The target is a peptidase M10 serralysin C-terminal domain-containing protein from Nostocaceae, possibly just one domain of it.

Target sequence: MLTGGNGVDIFIFEYVSDSLLPNFDVIKDLKIGVDNINAQRAVNAADVVQLGNINALAESQIQGLLNITTFVANKAAIFSLGTGANQQTFLALNDAINGFSASNDAIIEITGFNGNLAKLAIV

Starting nanobody, numbered sequentially along the chain: QVQLQESGGGLVQPGGSLRLSCAASGSDISTNNVGWYRQAPGKQREPVAISPSNGDTSYAEPVKGRFTISRDNAQNKVYLQMNSLKPEDTAVYYCWLRDQDTGSDSWGQGTQVTVSS

Predicted structure:
């Protein structure tokens, strides 16, 4: 569980093992446009693909949505778990191989972020 | 509260065309991400076409060149033009919207498309 305070926060995911399924990190109160998410691979906001939802946080369901076409190497994706008031929002950081792999691709929960999702980037 | 209502589905022969429509209320599509997903029986729902508010439209590989997503921002509607339809396109098609300020997903109830001779 990672929580930012008031000011500018920097969340560092330098290694893929920092946030892998099922032991992913949760960033509470991420302030998009203010806080930074640092990772091994920088990703411009336009290269963070936004995809729909899954019903269970399982590798096979994530792979169905984040596949070799939608989850491109060295880029990122946003997807959701569930619907309605209990919906959770996730950021996935890809490695050098198209498609999602639970052993190699980081997953970070960002439910409850502030700011505009279209501006989310990895620096 | 965002509501999405699909229409335009139906039965069509292989090689035919359909145009799906999605009327949105409670949210402005011009500033949000919209798309079309489909779910065939026994399969996971999959993206078909995604139109982000701030980037290029993307299509699933099996529909590239045949399907076109478009928007009518003045009427707050999203469309999917489906040409050269194949039996494997048979599915329930869902309209999707993600609010960019809240991250909330909204889905329509779906419209059935059946491609059969």
């Amino acid at each position: 569980m990672l929580t930012g305070g008031n000011g500018v926060d920097i969340f560092i995911f330098e290694y893929v093992s920092d946030s892998l399924l099922p032991n992913f990190d949760v960033i509470k109160d991420l302030k998009i446009g203010v806080d930074n998410i640092n990772a091994q691979r920088a990703v411009n906001a336009a290269d963070v693909v936004q995809l729909g939802n899954i019903n269970a946080l399982a590798e096979s369901q994530i792979q169905g949505l984040l596949n070799i076409t939608t989850f491109v190497a060295n880029k990122a994706a946003i997807f959701s778990l569930g619907t309605g008031a209990n919906q959770q929002t996730f950021l996935a950081l890809n490695d050098a191989i198209n498609g999602f792999s639970a052993s190699n691709d980081a997953i970070i929960e960002i439910t409850g972020f502030n700011g505009n999702l279209a501006k989310l980037a990895i620096v | 509260q965002v509501q999405l209502q699909e229409s335009g589905g139906g039965l069509v022969q292989p090689g035919g065309s359909l145009r799906l429509s999605c009327a949105a209320s409670g949210s402005d599509i011009s500033t949000n991400n919209v798309g079309w997903y489909r779910q065939a029986p026994g399969k996971q729902r999959e993206p078909v076409a995604i139109s982000p508010s701030n980037g290029d439209t993307s299509y699933a590989e099996p529909v590239k060149g045949r399907f076109t997503i478009s928007r009518d921002n003045a009427q707050n509607k999203v469309y999917l033009q489906m040409n050269s339809l194949k039996p494997e396109d048979t599915a329930v098609y869902y309209c999707w919207l993600r609010d960019q300020d809240t991250g909330s997903d909204s889905w329509g109830q779906g419209t059935q498309v059946t491609v059969s001779s």

Every structure and binding outcome here is computed, and none has been measured.

The first trial changes Gly103 to Leu in the binder's CDR3, a mutation predicted to weaken binding sharply. The glycine hydrogen-bonds through its backbone to Gln87, in a loop of the target. With leucine there, no reliable bound arrangement emerges. Glycine needs little room and can adopt backbone angles that other residues resist, so leucine may crowd the site or distort the loop. The starting nanobody remains the working design.

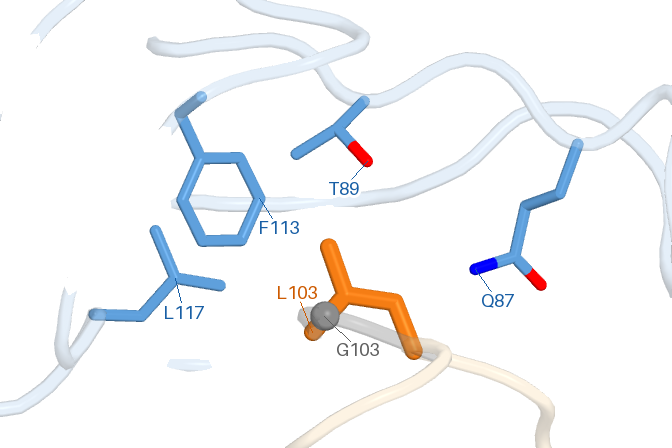
Gly103 to Leu near target Gln87, Thr89, Phe113 and Leu117, with the old residue in gray, the new one in orange and target residues in blue. Here and below, any dashes link polar atoms that lie close in one sampled model; the description keeps to bonds found in a majority of the models.

The next trial pairs Asn33 to Leu, in CDR1, with Gly103 to Thr. This variant's predicted grip on the target loosens greatly. Asn33 only grazed the target's Gln50, Gly103 supplied the backbone bond to Gln87, and the variant cannot be placed with any certainty. Either mutation could be responsible, though the result fits the idea that position 103 has little tolerance for a side chain.

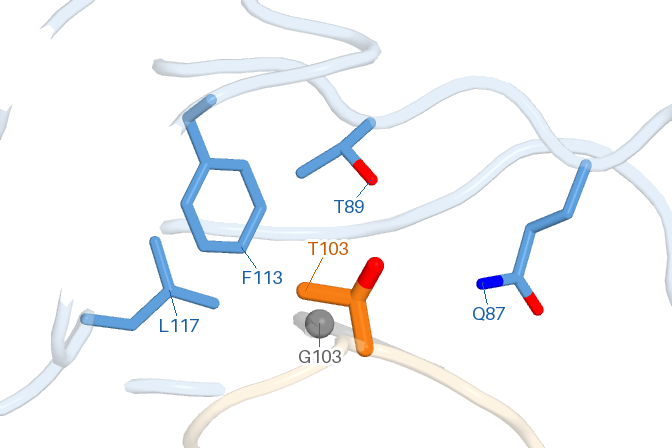
Gly103 to Thr near target Gln87, Thr89, Phe113 and Leu117.

Swapped into the working design together, Gln100 to Glu and Gly103 to Asp severely impair computed binding. Gln100, also in CDR3, hydrogen-bonds to the target's Gln50 and to the backbone of Ala118, while its own backbone pairs with that of Leu117. Glutamate keeps the shape but cannot donate a side-chain hydrogen bond, and aspartate adds a second negative charge where the glycine was. The variant has no dependable binding position, and the two effects cannot be separated.

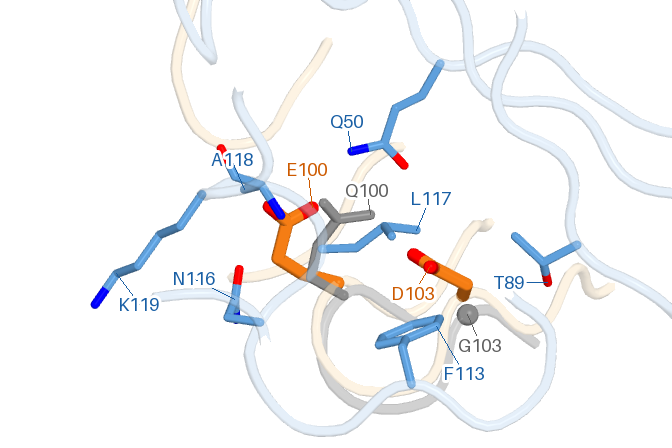
Gln100 to Glu and Gly103 to Asp, overlaid on the earlier pose, near target Gln50, Thr89, Phe113, Leu117 and Ala118.

Tyr59 to Gly, in CDR2, is predicted to leave the binder holding the target more tightly. Neither residue makes lasting contact with the target, so the effect appears indirect. Elsewhere, the binder's Asn54 comes to rest against target Ala118 and its Glu61 against target Thr69, while its Arg45 loses a hydrogen bond to target Asn53. Removing the ring may let the nanobody settle a little differently, though the contacts don't establish that. Gly59 joins the working design.

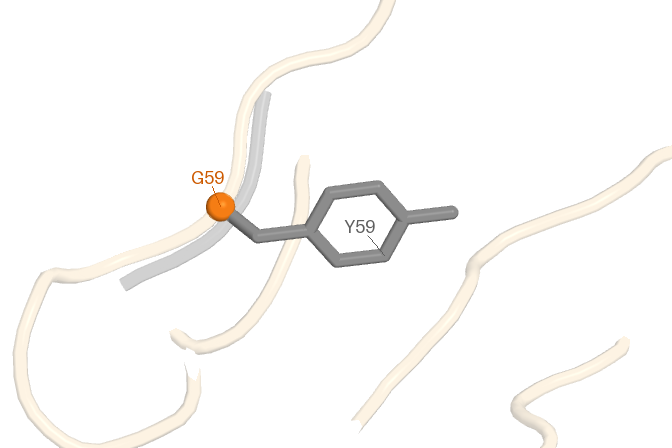
Tyr59 to Gly, with no target residue close enough to be drawn.

Where Ser58 to Asn, in CDR2, and Gln100 to Leu are made together, the binder's predicted affinity falls steeply. Position 58 goes from no lasting contact to brushing the target's Val49. Leu100 keeps the backbone pairing with target Leu117 and nestles against that residue, but the hydrogen bonds to Gln50 and Ala118 disappear. The binder's Asn33 and Ile50 pick up contacts with target Gln50 and Leu51, while its Gln44 and Asn54 let go of target Gln61 and Ala118. The lost polar bonds are a plausible cause, although this pair does not isolate them.

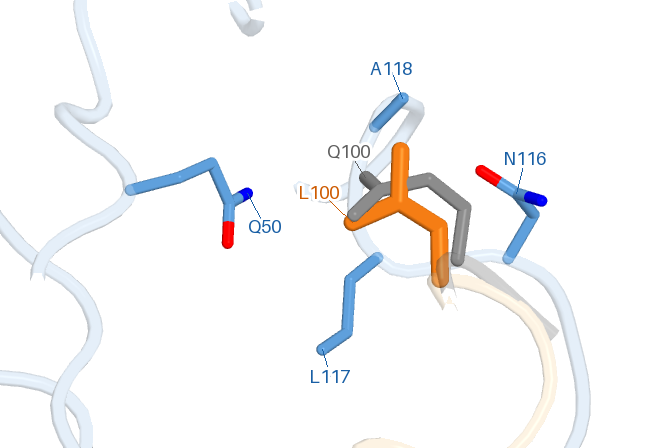
Gln100 to Leu beside target Gln50, Asn116, Leu117 and Ala118.

A chemically modest CDR3 mutation, Asp101 to Glu, is expected to weaken binding greatly. The aspartate hydrogen-bonds to the target's Asn116. Glutamate, one carbon longer, leans on Asn116 instead and pairs backbone to backbone with Leu117, and the whole binder shifts. Its Asn33 gains a bond to target Gln50, its Tyr37 switches from the backbone of target Gly52 to that of Asn53, and its Gln44 loses target Gln61. In this setting, the longer side chain seems hard to accommodate without disturbing the rest of the interface.

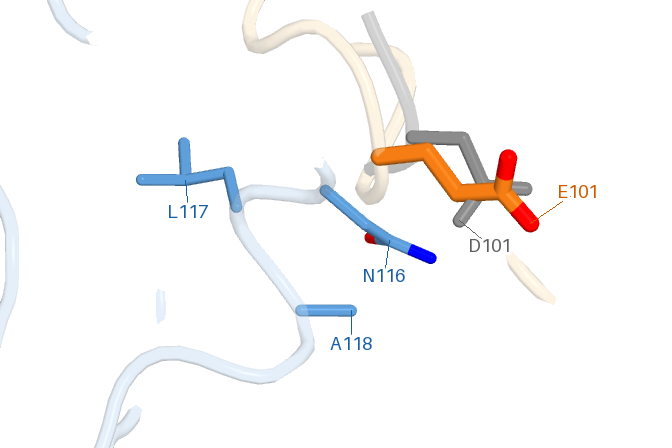
Asp101 to Glu near target Asn116, Leu117 and Ala118, with the old binder overlaid on the new pose.

With Ser58 to Asn and Asp105 to Gln, the modelled grip on the target tightens. Asn58 again just brushes target Val49, and the larger rearrangement is in CDR3. Asp105 hydrogen-bonded to the target's Ser80 and, through its backbone, to Gln87, which it also lay against. Gln105 lies against Gly52, Asn53 and Gln87, and hydrogen-bonds to Gln87 and to the backbones of Asn53 and Gly82. A longer, neutral amide that both donates and accepts hydrogen bonds looks well suited to bridging these target loops.

Elsewhere, the binder's Asn33 gains a bond to target Gln50 and its Pro47 meets target Thr70, while its Arg98 and Trp107 stop pressing on target Leu117 and Asn53, respectively. The contacts point toward Gln105, but the gain belongs to the pair, and both mutations enter the working design.

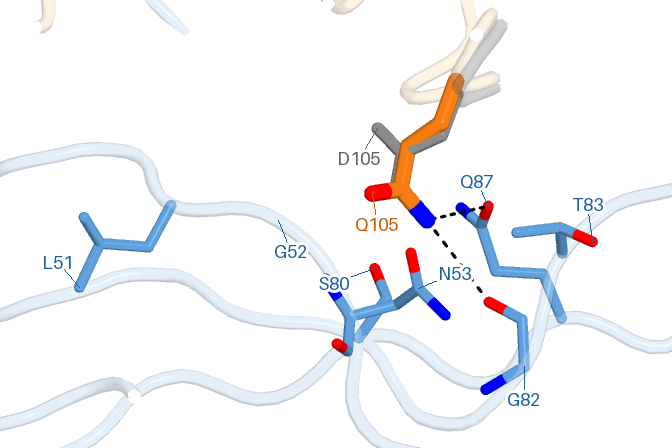
Asp105 to Gln among target Gly52, Asn53, Ser80, Gly82 and Gln87.

Introduced into this new working design, Arg98 to Phe and Gln100 to Leu badly impair predicted binding. Arg98, in CDR3, lies along the target's Gln50 and hydrogen-bonds to Ser80 and the backbone of Leu51. Phenylalanine touches Gln50 and Leu117 but can make neither bond. Leu100 likewise trades its bonds to Gln50 and Ala118 for simple contact, keeping only the backbone pairing with Leu117. The binder's Gln105 forms new bonds to target Leu51, Gly52 and Ser80, at the cost of those to Gly82 and Gln87. Hydrophobic contact appears to be a poor substitute for this polar network.

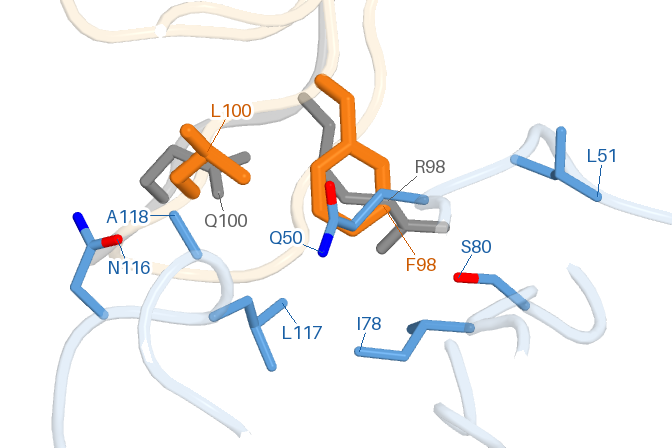
Arg98 to Phe and Gln100 to Leu near target Gln50, Leu51, Ser80, Leu117 and Ala118.

Combining Arg98 to Phe with Asp101 to Glu probably leaves the binder attached less tightly, according to the prediction. Phe98 again rests on target Gln50 and Leu117 without the arginine's hydrogen bonds. Glu101 keeps the bond to target Asn116 this time, so glutamate can reach that partner in some settings. The binder's Gln105 takes over the vacated Leu51 and Ser80 but gives up its bonds to target Asn53, Gly82 and Gln87. This suggests that Arg98 also helps by leaving Gln105 free to bond elsewhere.

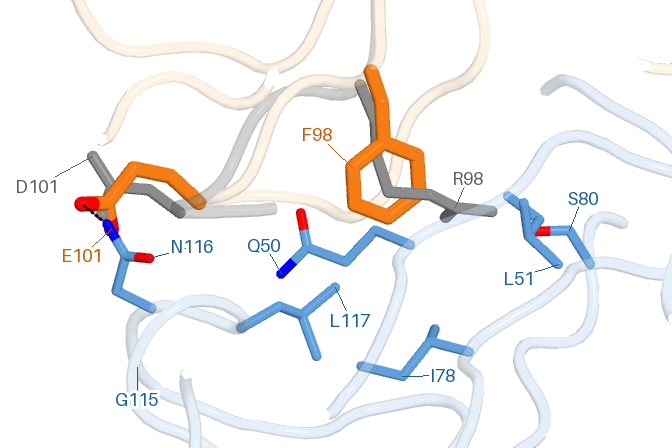
Arg98 to Phe and Asp101 to Glu near target Gln50, Leu51, Ser80, Asn116 and Leu117.

When Asp56 to Gly, in CDR2, accompanies Arg98 to Phe, computed affinity drops a long way. Asp56 had no persistent contact with the target, whereas Arg98 bonded to Leu51 and Ser80. No convincing complex emerges for the variant. Losing the arginine is the common thread with the previous two trials, but added flexibility in CDR2 could also contribute.

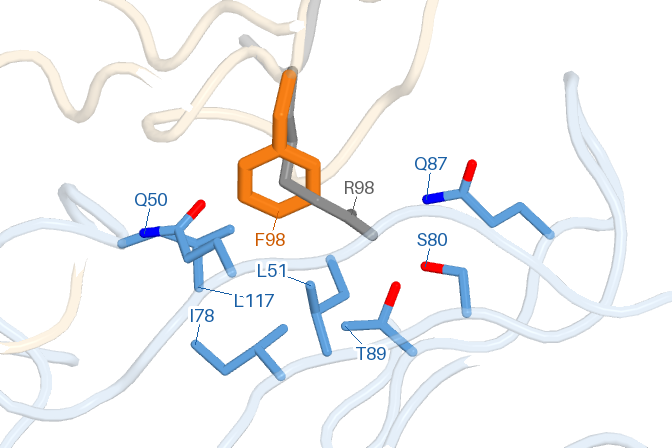
Arg98 to Phe, overlaid on the earlier pose, near target Gln50, Leu51, Ser80 and Leu117.

Gln100 to Leu, now made alone in the binder, is predicted to weaken binding drastically. The glutamine links the target's Gln50, on a strand, to Leu117 and Ala118, in a helical stretch. Leucine is of similar size but has no polar group, and the variant finds no well-defined place on the target. This mutation is therefore enough by itself to cause a large predicted loss, most likely because the amide's hydrogen bonds are missing.

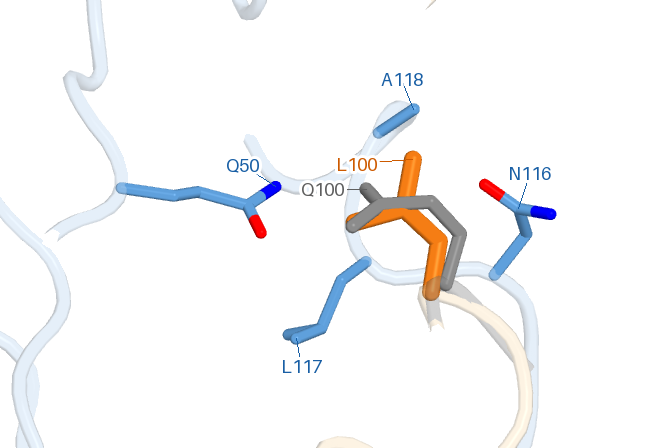
Gln100 to Leu, overlaid on the earlier pose, near target Gln50, Asn116, Leu117 and Ala118.

The expected grip of a variant carrying both Gln100 to Leu and Asp101 to Glu loosens dramatically. The original neighbors together held the target's Gln50 and the run from Asn116 to Ala118. With both replaced, the binder's position is again uncertain, and nothing suggests that the longer acid makes up for the leucine.

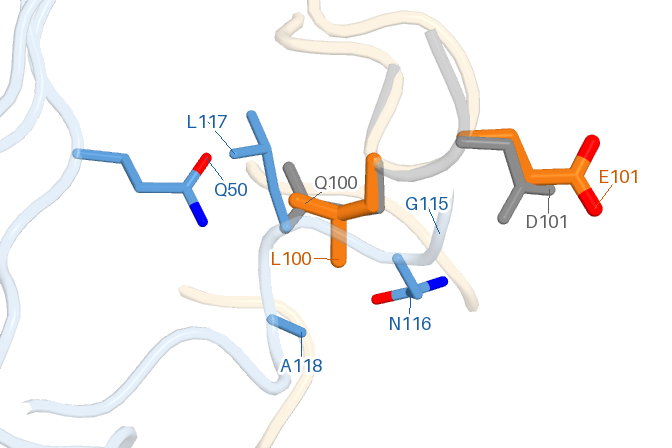
Gln100 to Leu and Asp101 to Glu, overlaid on the earlier pose, near target Gln50, Asn116, Leu117 and Ala118.

Placed in the working design's CDR2, Asn54 to Met strongly impairs modelled binding. The asparagine by now only skims the target's Ala45, Ala46 and Ala118. Methionine makes firmer contact with Ala118, which might seem a good match for a nonpolar side chain. The contacts don't explain the loss.

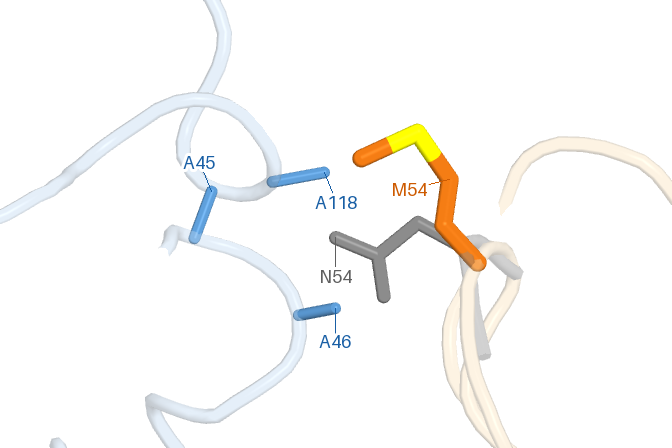
Asn54 to Met near target Ala45, Ala46 and Ala118.

Gln100 to Tyr is predicted to leave the binder holding on far less tightly. Where glutamine bonded to target Gln50, Leu117 and Ala118, tyrosine yields no trustworthy bound structure. Its hydroxyl can form hydrogen bonds, but it sits at the end of a large, rigid ring that probably cannot reproduce the amide's geometry.

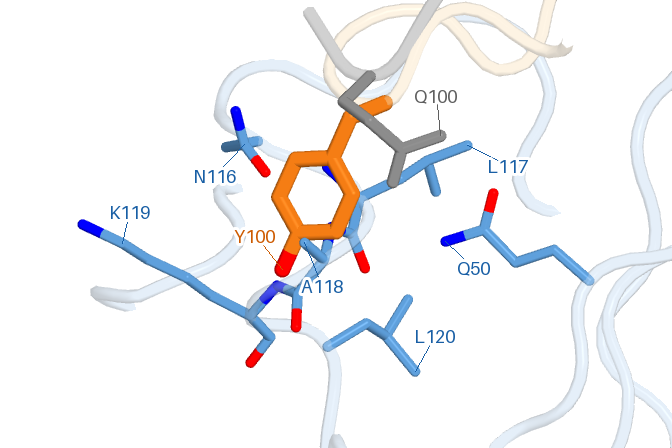
Gln100 to Tyr, overlaid on the earlier pose, near target Gln50, Leu117, Ala118 and Lys119.

Where Gln100 to Val is made, predicted affinity plunges. Valine is short, branched and nonpolar, with no way to replace the side-chain bonds to target Gln50 and Ala118, and the binder cannot be positioned reliably. Since smaller, similar-sized and larger replacements all fare poorly, the site seems to need glutamine's particular combination of reach and hydrogen bonding.

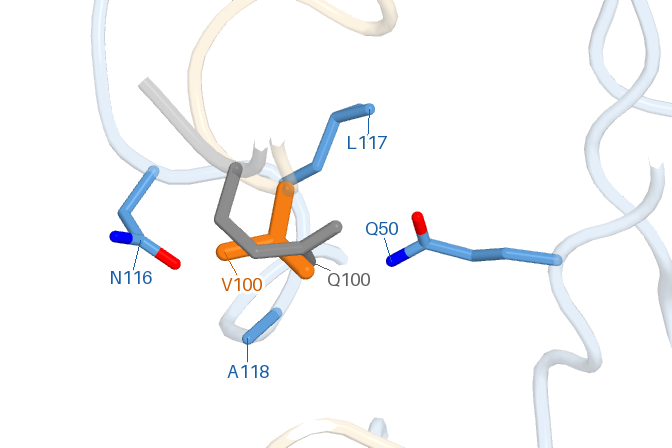
Gln100 to Val, overlaid on the earlier pose, near target Gln50, Asn116, Leu117 and Ala118.

Ser53 to Thr in the binder's CDR2, together with Gln105 to Leu, is computed to weaken binding substantially. Thr53 makes glancing contact with target Ala118, where serine had no steady partner. Leu105 still lies against target Gly52 and Asn53 and bonds to Gln87 through its backbone, but the bonds to the backbones of Asn53 and Gly82 are gone. In the binder's framework, Gln44 loses target Gln61 and Pro47 loses target Leu65. Filling the space at 105 may not be enough without the amide, although Thr53 could share the responsibility.

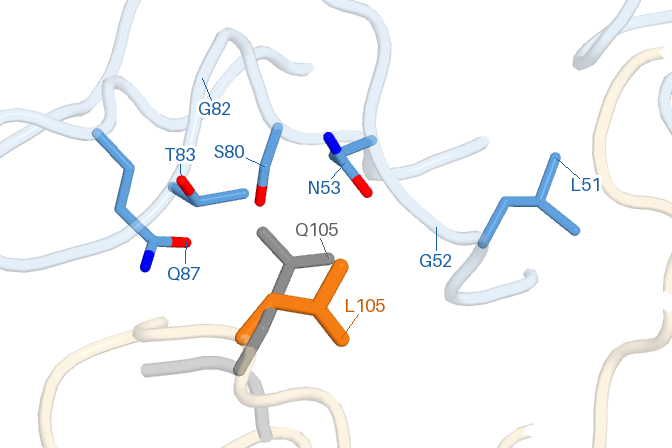
Gln105 to Leu among target Gly52, Asn53, Gly82 and Gln87.

With Gly59 to Arg and Arg98 to Tyr, the predicted grip on the target slackens greatly. Gly59 lightly touched target Thr69, and the arginine finds no lasting partner. The binder shifts, so that Tyr98 meets the target's Gly33, Ala121 and the backbone of Lys119, where Arg98 had held Gln50, Leu51 and Ser80. The binder's Gln105 also loses its bonds to target Gly82 and Gln87. The ring may be unable to stand in for arginine, but the variant also undoes the helpful glycine at 59, so the cause stays open.

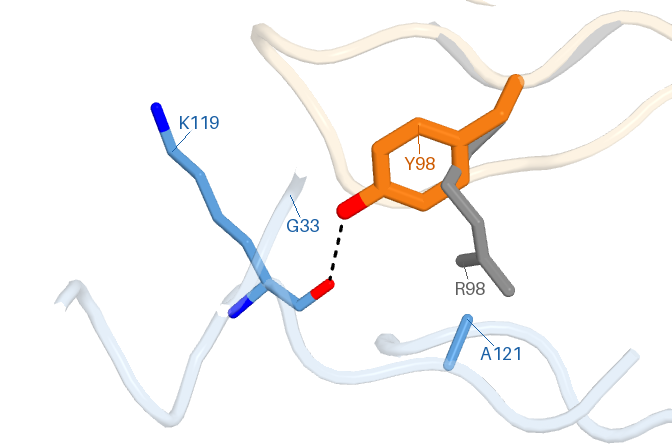
Arg98 to Tyr near target Gly33, Lys119 and Ala121, with the old binder overlaid on the new pose.

The best design overall carries Ser58 to Asn, Tyr59 to Gly and Asp105 to Gln. It is predicted to bind far better than the starting nanobody, and its interface is modelled with confidence.

Final sequence: QVQLQESGGGLVQPGGSLRLSCAASGSDISTNNVGWYRQAPGKQREPVAISPSNGDTNGAEPVKGRFTISRDNAQNKVYLQMNSLKPEDTAVYYCWLRDQDTGSQSWGQGTQVTVSS

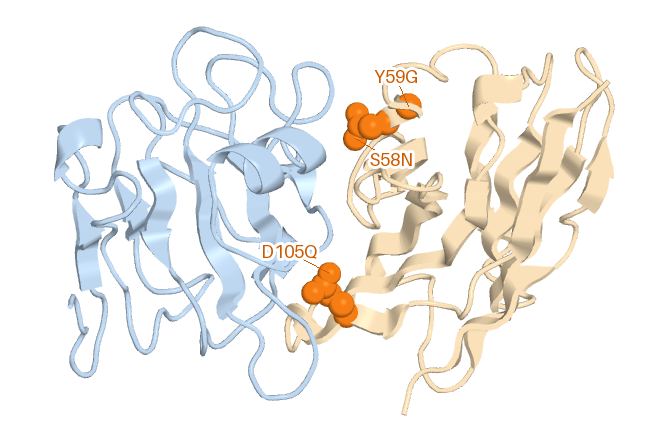
The final complex, with the target in pale blue, the binder in pale orange and the side chains that differ from the start as orange spheres.

For this target, the predictions favor a polar CDR3 whose hydrogen bonds, many of them to the target's backbone, are precisely placed. The clearest preference is for glutamine at binder position 100, linking target Gln50 to Leu117 and Ala118. They also favor a short acid at 101 for target Asn116, and glycine at 103 beside target Gln87. On the evidence of paired mutations, position 98 suits a long hydrogen-bond donor, arginine, for target Leu51 and Ser80, and position 105 suits a long amide for target Asn53, Gly82 and Gln87.

Around that core are supporting contacts that the trials do not test individually. The binder's Trp96 covers target Leu51 and Gly52, and its Asn33 bonds to target Gln50. From the framework, Tyr37, Gln44 and Trp107 bond to target Gly52, Gln61 and Asn53, respectively, while Pro47 rests on target Leu65 and Thr70. In CDR2, the predictions prefer glycine to tyrosine at 59 and asparagine to methionine at 54, for reasons the contacts leave unclear. Above all, they argue against adding a side chain at 103 or exchanging the polar residues of CDR3 for hydrophobic or aromatic ones, even where those make new contact with the target.